The target was a bacterial cupin domain, and the site was a patch of strands and adjoining loops rich in aromatic side chains. The binder was a nanobody. All structures and binding outcomes here were computed, and none was checked by experiment.

Target sequence: MILNNKPKMLDTTIIENNWRSRGFSFELWEDPPGQIWKDFRHETDELFMLLEGEVILTVGNKTLKPAIGEEVLIPAGVDHTVQTSSTTGSRWYYGYKIRR

Starting nanobody sequence: QVQLVESGGGLVQPGGSLRLSCAASGFTFRRYIMNWVRQPPGKGLEWVSDISASGELTTYADSVEGRFTIIRDNDKKMVYLQMTSLKTEDTAVYYCARGKGPFIRPNRLKYLDYEGQGTQVTVSS

Folding the sequences together gives this model.
């Protein structure tokens, strides 16, 4: 296994296993340029991780521009948006805490 | 073209069971959150349940939780609604609907896309 500048070599299996071991689902999503998912809220915690492209993520009153490979927790009950760059698409992982 | 075809409705007595099916085509089914909604006689649409793309996460309206189970089969591009302990209040036309984005949402209809013709469920003695 060869690693170089680590952030650009995401290991999907390691990420998936980590999320699942913490009780989260693991899904891939792909947006076209300029896609906006505005004012979402859900009853369970969500994990988000940008894989490719650029997004602006709002979580409550905070605005973030996550790096590729940066895990972001979106707490249950908090309004959030995901906005993909107008010039590129995006690919990202999301997971919801699986309820009992 | 996106198509959703519901089936499996019918007449059933209170306390009975029914399983609805939804056949999907014309889109990458495994990437979308799928929903069931219903329309009782003379009323607007009411959200019933959703299921995440992988099938691992399900949510339900309070009125059906514990009685209904949403299931998907990504290989066959099918969504099911297993209904048990049916009540007269469950009488409605049932539709399956594709979620517009990758988000589960308790009780939100705002971002649903493409509904089929529906299937009638009548719960009556």
């Amino acid at each position: 296994m060869i690693l170089n500048n680590k952030p650009k070599m995401l290991d999907t299996t390691i990420i998936e296993n980590n999320w699942r071991s913490r009780g989260f689902s693991f899904e891939l999503w792909e947006d076209p340029p300029g896609q906006i998912w505005k004012d979402f809220r859900h009853e369970t915690d969500e994990l988000f991780m940008l894989l490719e492209g650029e997004v602006i993520l709002t979580v409550g009153n905070k605005t973030l521009k996550p790096a590729i490979g940066e895990e972001v927790l979106i707490p249950a009950g908090v309004d959030h948006t995901v906005q993909t760059s107008s010039t590129t698409g995006s690919r990202w992982y999301y997971g919801y805490k699986i309820r009992r | 073209q996106v198509q959703l075809v519901e089936s499996g409705g019918g007449l059933v007595q209170p306390g009975g069971s029914l399983r609805l099916s939804c056949a999907a085509s014309g889109f990458t089914f495994r990437r979308y959150i799928m929903n069931w909604v219903r329309q009782p006689p003379g009323k607007g649409l009411e959200w019933v349940s959703d299921i995440s793309a992988s099938g691992e996460l399900t949510t339900y309206a309070d009125s059906v939780e514990g009685r209904f189970t949403i299931i998907r089969d990504n290989d066959k591009k099918m969504v099911y609604l297993q209904m048990t302990s049916l009540k007269t209040e469950d009488t409605a036309v049932y539709y399956c609907a594709r979620g517009k984005g990758p988000f589960i949402r308790p009780n939100r209809l705002k971002y649903l896309d493409y509904e089929g013709q529906g299937t009638q469920v009548t719960v009556s003695s």

Residues were numbered sequentially along each chain, without an antibody scheme. In the starting model, the binder's CDR1 touched target Trp29, and its CDR2 made polar contacts with target Arg20 and Glu27. A long binder loop, including Lys100 through Tyr111, lay across the aromatic patch. Each variant was compared with the parent sequence, the best design at that point.

In the presence of glycine 101 to phenylalanine and proline 102 to tryptophan, predicted binding appeared diminished. Binder Pro102 had nestled against target Trp29, Trp92 and Tyr94 and made a backbone hydrogen bond to Tyr96, while binder Gly101 grazed target Trp29 and Trp37. The variant had no reliable pose, perhaps because the new rings crowded this surface.

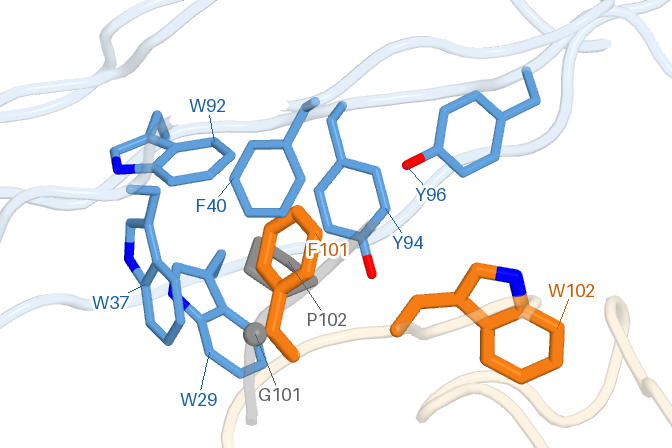
Proline 102 to tryptophan and glycine 101 to phenylalanine near target Trp29, Trp92 and Tyr94, with old side chains gray, new ones orange and target residues blue. Each close-up shows one of several predicted models, with close polar atoms joined by dashes; a bond that most other predictions lack is treated as absent in the text.

The modelled interaction of the variant with alanine 53 to arginine and glycine 101 to tryptophan lost strength against the parent sequence. Both small residues had made only glancing contact, Ala53 of CDR2 with target Glu27. Arginine might have paired with that acid, but no dependable complex emerged. Either larger side chain may have lacked room.

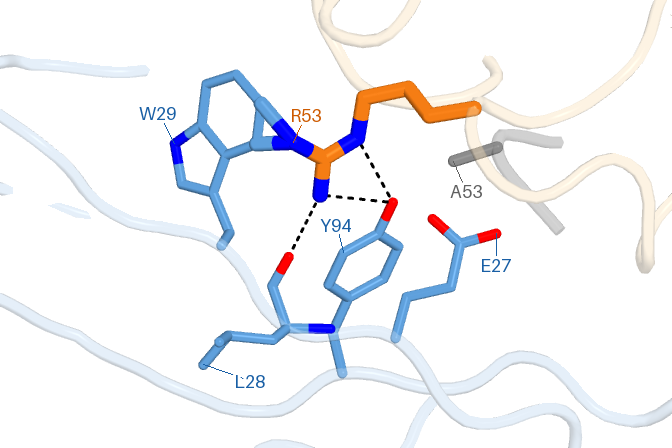
Alanine 53 to arginine beside target Glu27, Leu28, Trp29 and Tyr94.

Changing lysine 100 to phenylalanine and proline 102 to isoleucine made predicted binding weaker. Binder Lys100 had rested on target Trp37, near the aromatics surrounding the proline. The variant could not be placed with confidence, suggesting that hydrophobic character alone did not satisfy this patch.

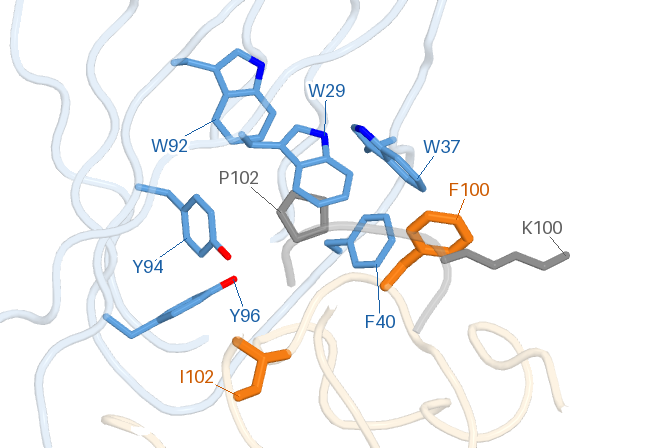
Proline 102 to isoleucine and lysine 100 to phenylalanine, overlaid on the parent pose near target Trp29, Trp37 and Trp92.

With serine 52 to lysine, glutamate 56 to proline, glycine 101 to leucine and isoleucine 104 to leucine, computed binding appeared reduced. In CDR2, Ser52 had skimmed target Glu27 and Glu56 had formed a salt bridge with target Arg20. In the long loop, Ile104 had leaned on target Tyr96. Proline could not preserve the salt bridge, but with no settled pose the loss could not be assigned to one edit.

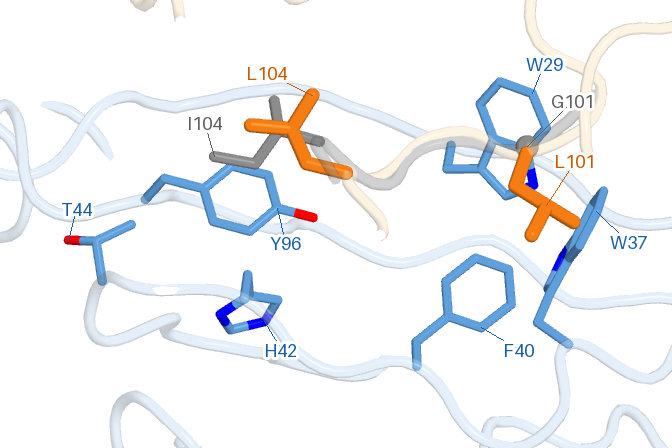
Isoleucine 104 to leucine and glycine 101 to leucine, overlaid on the parent pose near target Trp29, Trp37 and Tyr96.

The interaction made by the variant with leucine 57 to glutamate and phenylalanine 103 to leucine was predicted to lose strength. Binder Leu57 had lain against target Tyr96, and binder Phe103 against target Trp37, Phe40 and Val82. The new contacts were uncertain. Adding charge at one hydrophobic contact or shrinking the other could each have been costly.

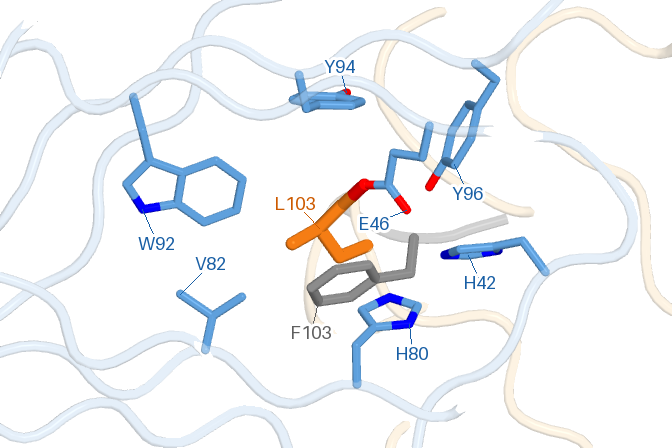
Phenylalanine 103 to leucine among target His42, His80, Val82 and Trp92.

Serine 54 to histidine, proline 102 to lysine, phenylalanine 103 to tyrosine and proline 106 to histidine together weakened modelled binding. Binder Ser54 had hydrogen bonded to target Glu27 through both backbone and side chain, whereas binder Pro106 had no consistent partner. No trustworthy pose remained. Losing the serine hydroxyl and bringing lysine into the aromatic cluster were both plausible causes.

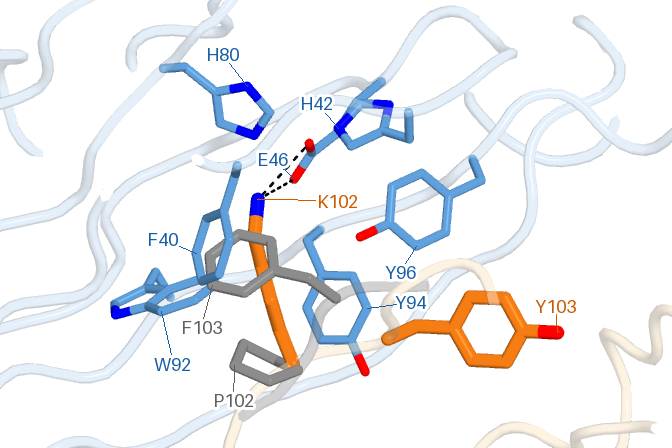
Proline 102 to lysine and phenylalanine 103 to tyrosine near target Phe40, His42, Trp92 and Tyr94.

In the presence of isoleucine 104 to serine alone, predicted binding appeared diminished. Binder Ile104 had packed against target Tyr96 and hydrogen bonded to it through the backbone. Serine retained those backbone groups, yet the pose became unreliable, suggesting that the hydrophobic side chain mattered.

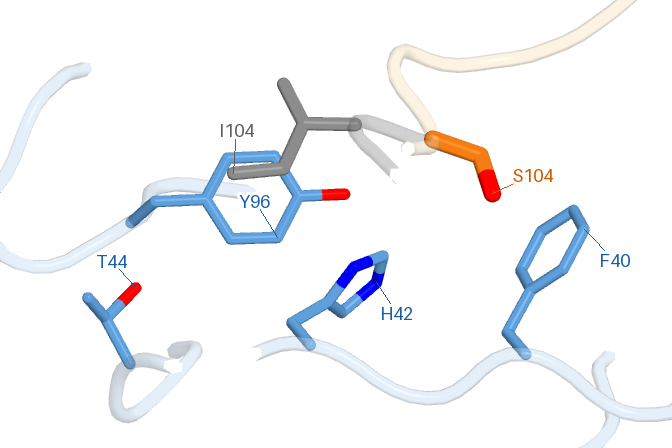
Isoleucine 104 to serine beside target Phe40, His42, Thr44 and Tyr96.

The computed interaction of the variant with threonine 28 to glutamate, alanine 53 to glycine, arginine 105 to proline and lysine 110 to arginine lost strength against the parent sequence. Of these binder residues, only Ala53 had kept even a light contact, with target Glu27. The variant had no convincing pose, and the contacts did not explain why.

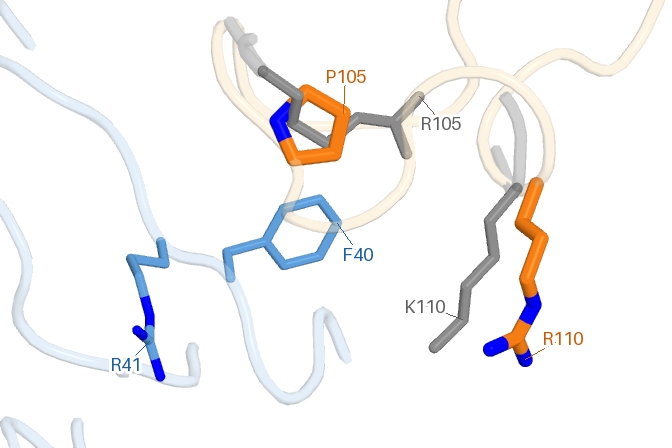
Arginine 105 to proline and lysine 110 to arginine, overlaid on the parent pose near target Phe40 and Arg41.

Alanine 53 to glycine with leucine 112 to valine made predicted binding weaker. Binder Ala53 had only brushed target Glu27, and binder Leu112 had no regular target contact, so the loss of a dependable pose went unexplained. The starting nanobody remained the parent sequence.

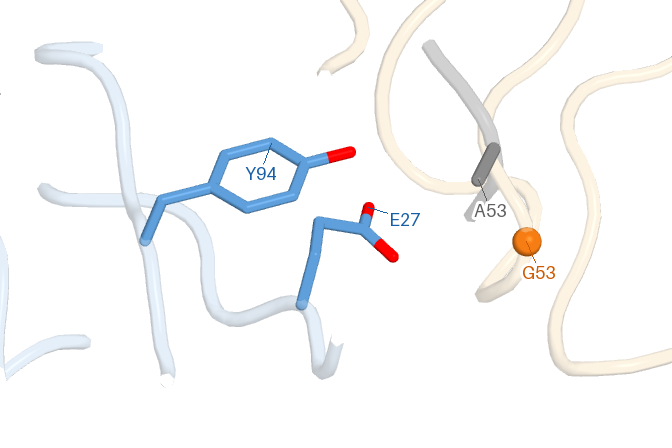
Alanine 53 to glycine near target Glu27 and Tyr94.

In the presence of arginine 31 to leucine, modelled binding appeared enhanced. Arg31 in CDR1 had scarcely reached target Trp29 and Glu30, whereas leucine settled against Leu28, Trp29 and Glu30 along that strand. Binder Ser52 also gained a hydrogen bond to target Glu27. A compact hydrophobic group probably fitted this strand better than a long, charged one. The edit was carried forward.

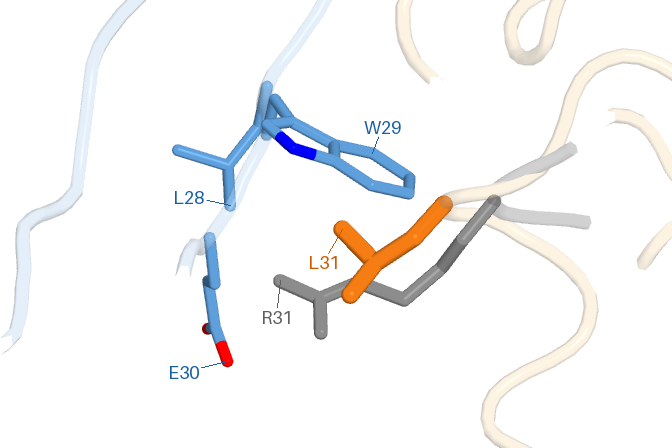
Arginine 31 to leucine beside target Leu28, Trp29 and Glu30.

The predicted interaction of the arginine 105 to proline variant kept about the strength of the parent sequence. In that parent, Arg105 lay on target Phe40 and hydrogen bonded to the backbone of target Asp39. Proline kept only the packing. Meanwhile, binder Pro102 gained a backbone hydrogen bond to target Tyr94, and binder Phe103 reached target Glu46 and His80. Gains and losses may have cancelled, and the edit was not adopted.

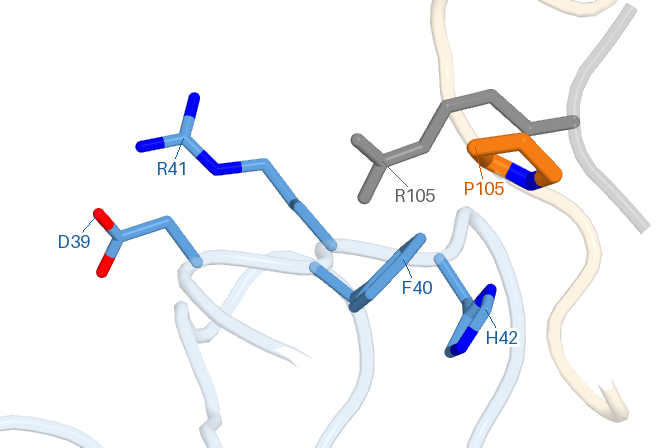
Arginine 105 to proline near target Asp39, Phe40, Arg41 and His42.

Proline 102 to aspartate made computed binding far weaker. The proline had been surrounded by target Trp29, Trp37, Trp92 and Tyr94, and its replacement left no credible pose. Burying a carboxylate among these rings was probably costly, and the loop also lost proline's backbone restraint. This single edit showed the position's sensitivity directly.

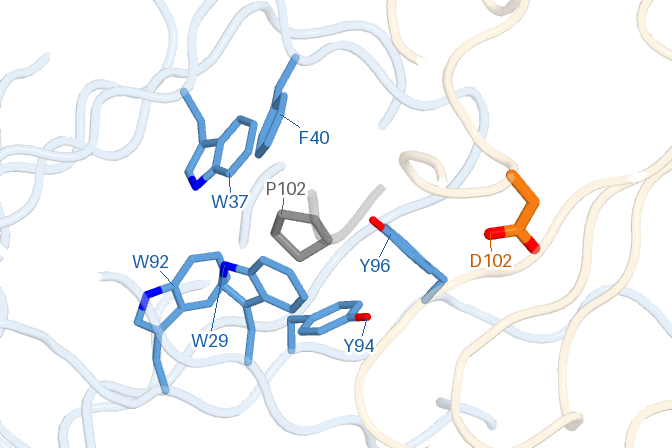
Proline 102 to aspartate, overlaid on the parent pose among target Trp29, Trp37, Trp92 and Tyr94.

With leucine 31 to phenylalanine, tyrosine 32 to phenylalanine, leucine 57 to valine and proline 102 to alanine, predicted binding appeared greatly diminished. Each edit altered a packing residue, including binder Tyr32 on target Trp29 and binder Leu57 on target Ser25, Tyr96 and Ile98. Although the replacements were nonpolar, the complex could not be modelled confidently. Losing Pro102 was a plausible cause, though not isolated here.

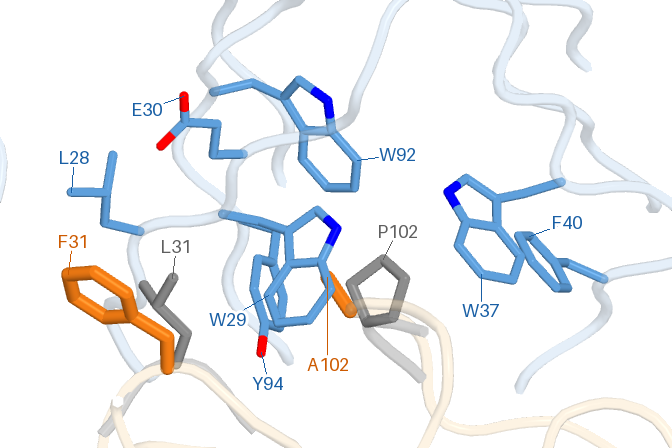
Proline 102 to alanine and leucine 31 to phenylalanine near target Leu28, Trp29, Trp37 and Trp92.

The modelled interaction of the variant with leucine 31 to tyrosine and proline 102 to isoleucine lost much of the parent's strength. Both original residues had pressed against target Trp29, and the variant found no reliable placement. Isoleucine may have been a poor match for proline's shape, although the bulkier tyrosine could also have contributed.

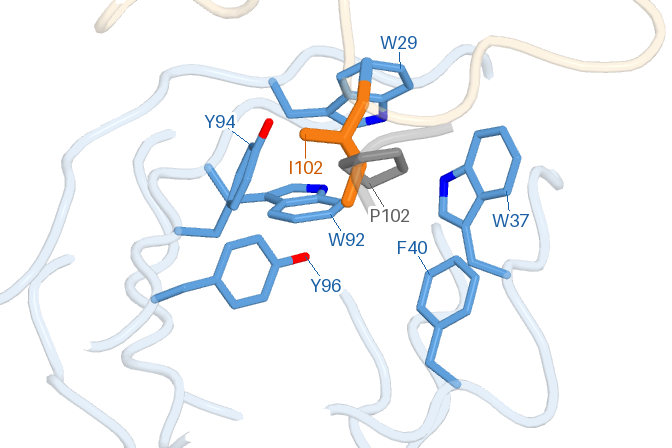
Proline 102 to isoleucine among target Trp29, Trp37, Trp92 and Tyr94.

Alanine 53 to glycine with phenylalanine 103 to histidine made predicted binding stronger. Binder Phe103 had contacted target Trp37, Phe40 and His42. Histidine instead lay against Phe40, His42, Tyr94 and Tyr96 and hydrogen bonded to Tyr96, while binder Gly53 merely grazed target Glu27. Binder Leu57 lost target Ile98, binder Pro102 lost its hydrogen bond to target Tyr96, and binder Arg30 came near the like charge of target Arg91. A smaller, polar ring may have suited the tyrosines, but its effect was not isolated. Both edits were carried forward.

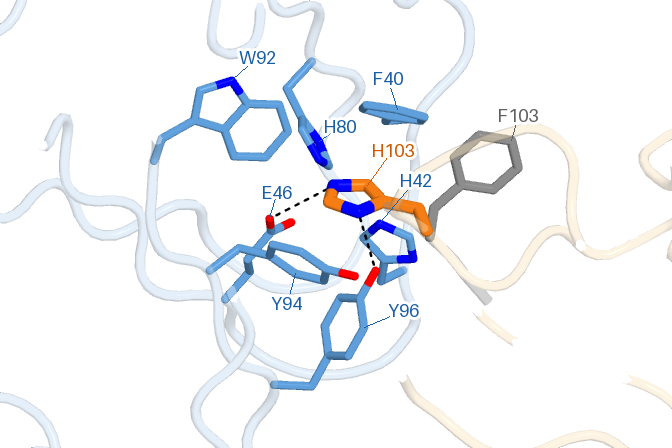
Phenylalanine 103 to histidine among target Phe40, His42, Tyr94 and Tyr96.

In the presence of arginine 30 to serine, isoleucine 33 to proline, isoleucine 104 to leucine and arginine 105 to proline, computed binding appeared greatly enhanced. In CDR1, Ser30 removed the positive charge near target Arg91, and Pro33 newly brushed target Trp29. Binder Leu104 packed against target Tyr96, which isoleucine had only skimmed in this parent. Binder Pro105 gave up arginine's hydrogen bond to the target Lys38 backbone and most of its contact with Phe40.

Nearby, binder Pro106 gained target Phe40 and binder Tyr111 gained target Trp37. Binder His103 left target Phe40 and His42, and its hydrogen bond to Tyr96 moved from side chain to backbone. Relief of repulsion and a reseated loop were both plausible explanations, and no single edit could be credited. All four were kept.

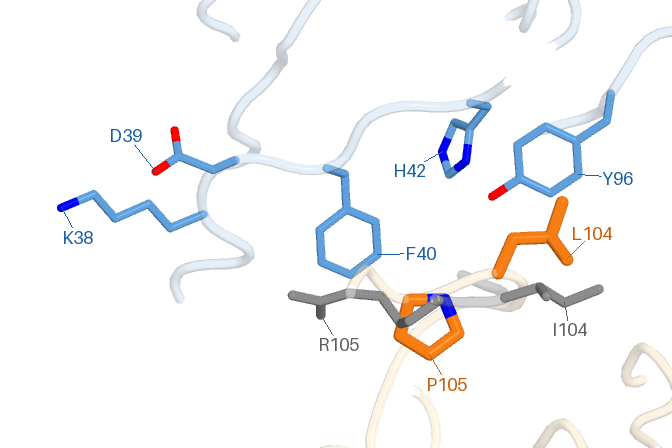
Isoleucine 104 to leucine and arginine 105 to proline near target Lys38, Phe40 and Tyr96.

This variant was the best overall, with a confidently modelled interface and far stronger predicted binding than the start. It carried Ser30, Leu31, Pro33, Gly53, His103, Leu104 and Pro105.

Final nanobody sequence: QVQLVESGGGLVQPGGSLRLSCAASGFTFSLYPMNWVRQPPGKGLEWVSDISGSGELTTYADSVEGRFTIIRDNDKKMVYLQMTSLKTEDTAVYYCARGKGPHLPPNRLKYLDYEGQGTQVTVSS

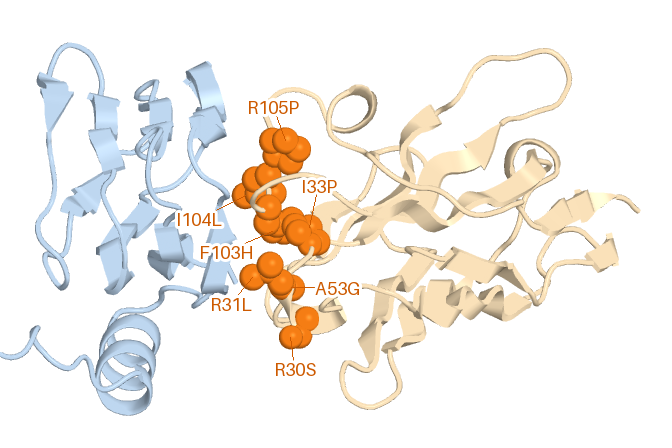
The final complex, with the target pale blue, the binder pale orange and side chains that differ from the start as orange spheres.

The predictions favored a binder loop fitted closely to the target's aromatic patch. Binder Pro102 sat among target Trp29, Trp37, Phe40, Trp92 and Tyr94. Binder His103 supplied a ring against target Tyr94 and backbone hydrogen bonds to Tyr94 and Tyr96. Hydrophobic leucines at binder positions 57 and 104 covered target Tyr96, and binder Pro106 and Tyr111 covered target Phe40. In CDR1, the favored arrangement put a compact, nonpolar Leu31 and an aromatic Tyr32 on target Trp29. In CDR2, it kept small hydrogen-bonding serines at 52 and 54 for target Glu27, and an acidic Glu56 for target Arg20.

The predictions disfavored aspartate at binder position 102 and serine at 104. Every variant that replaced Pro102 or enlarged Gly101 fared worse, though most carried other edits, and positive charge near target Arg91 may also have been unfavorable. Gly53, Leu104 and Pro105 each appeared in both losing and winning variants, so the predictions supported them only as parts of particular combinations.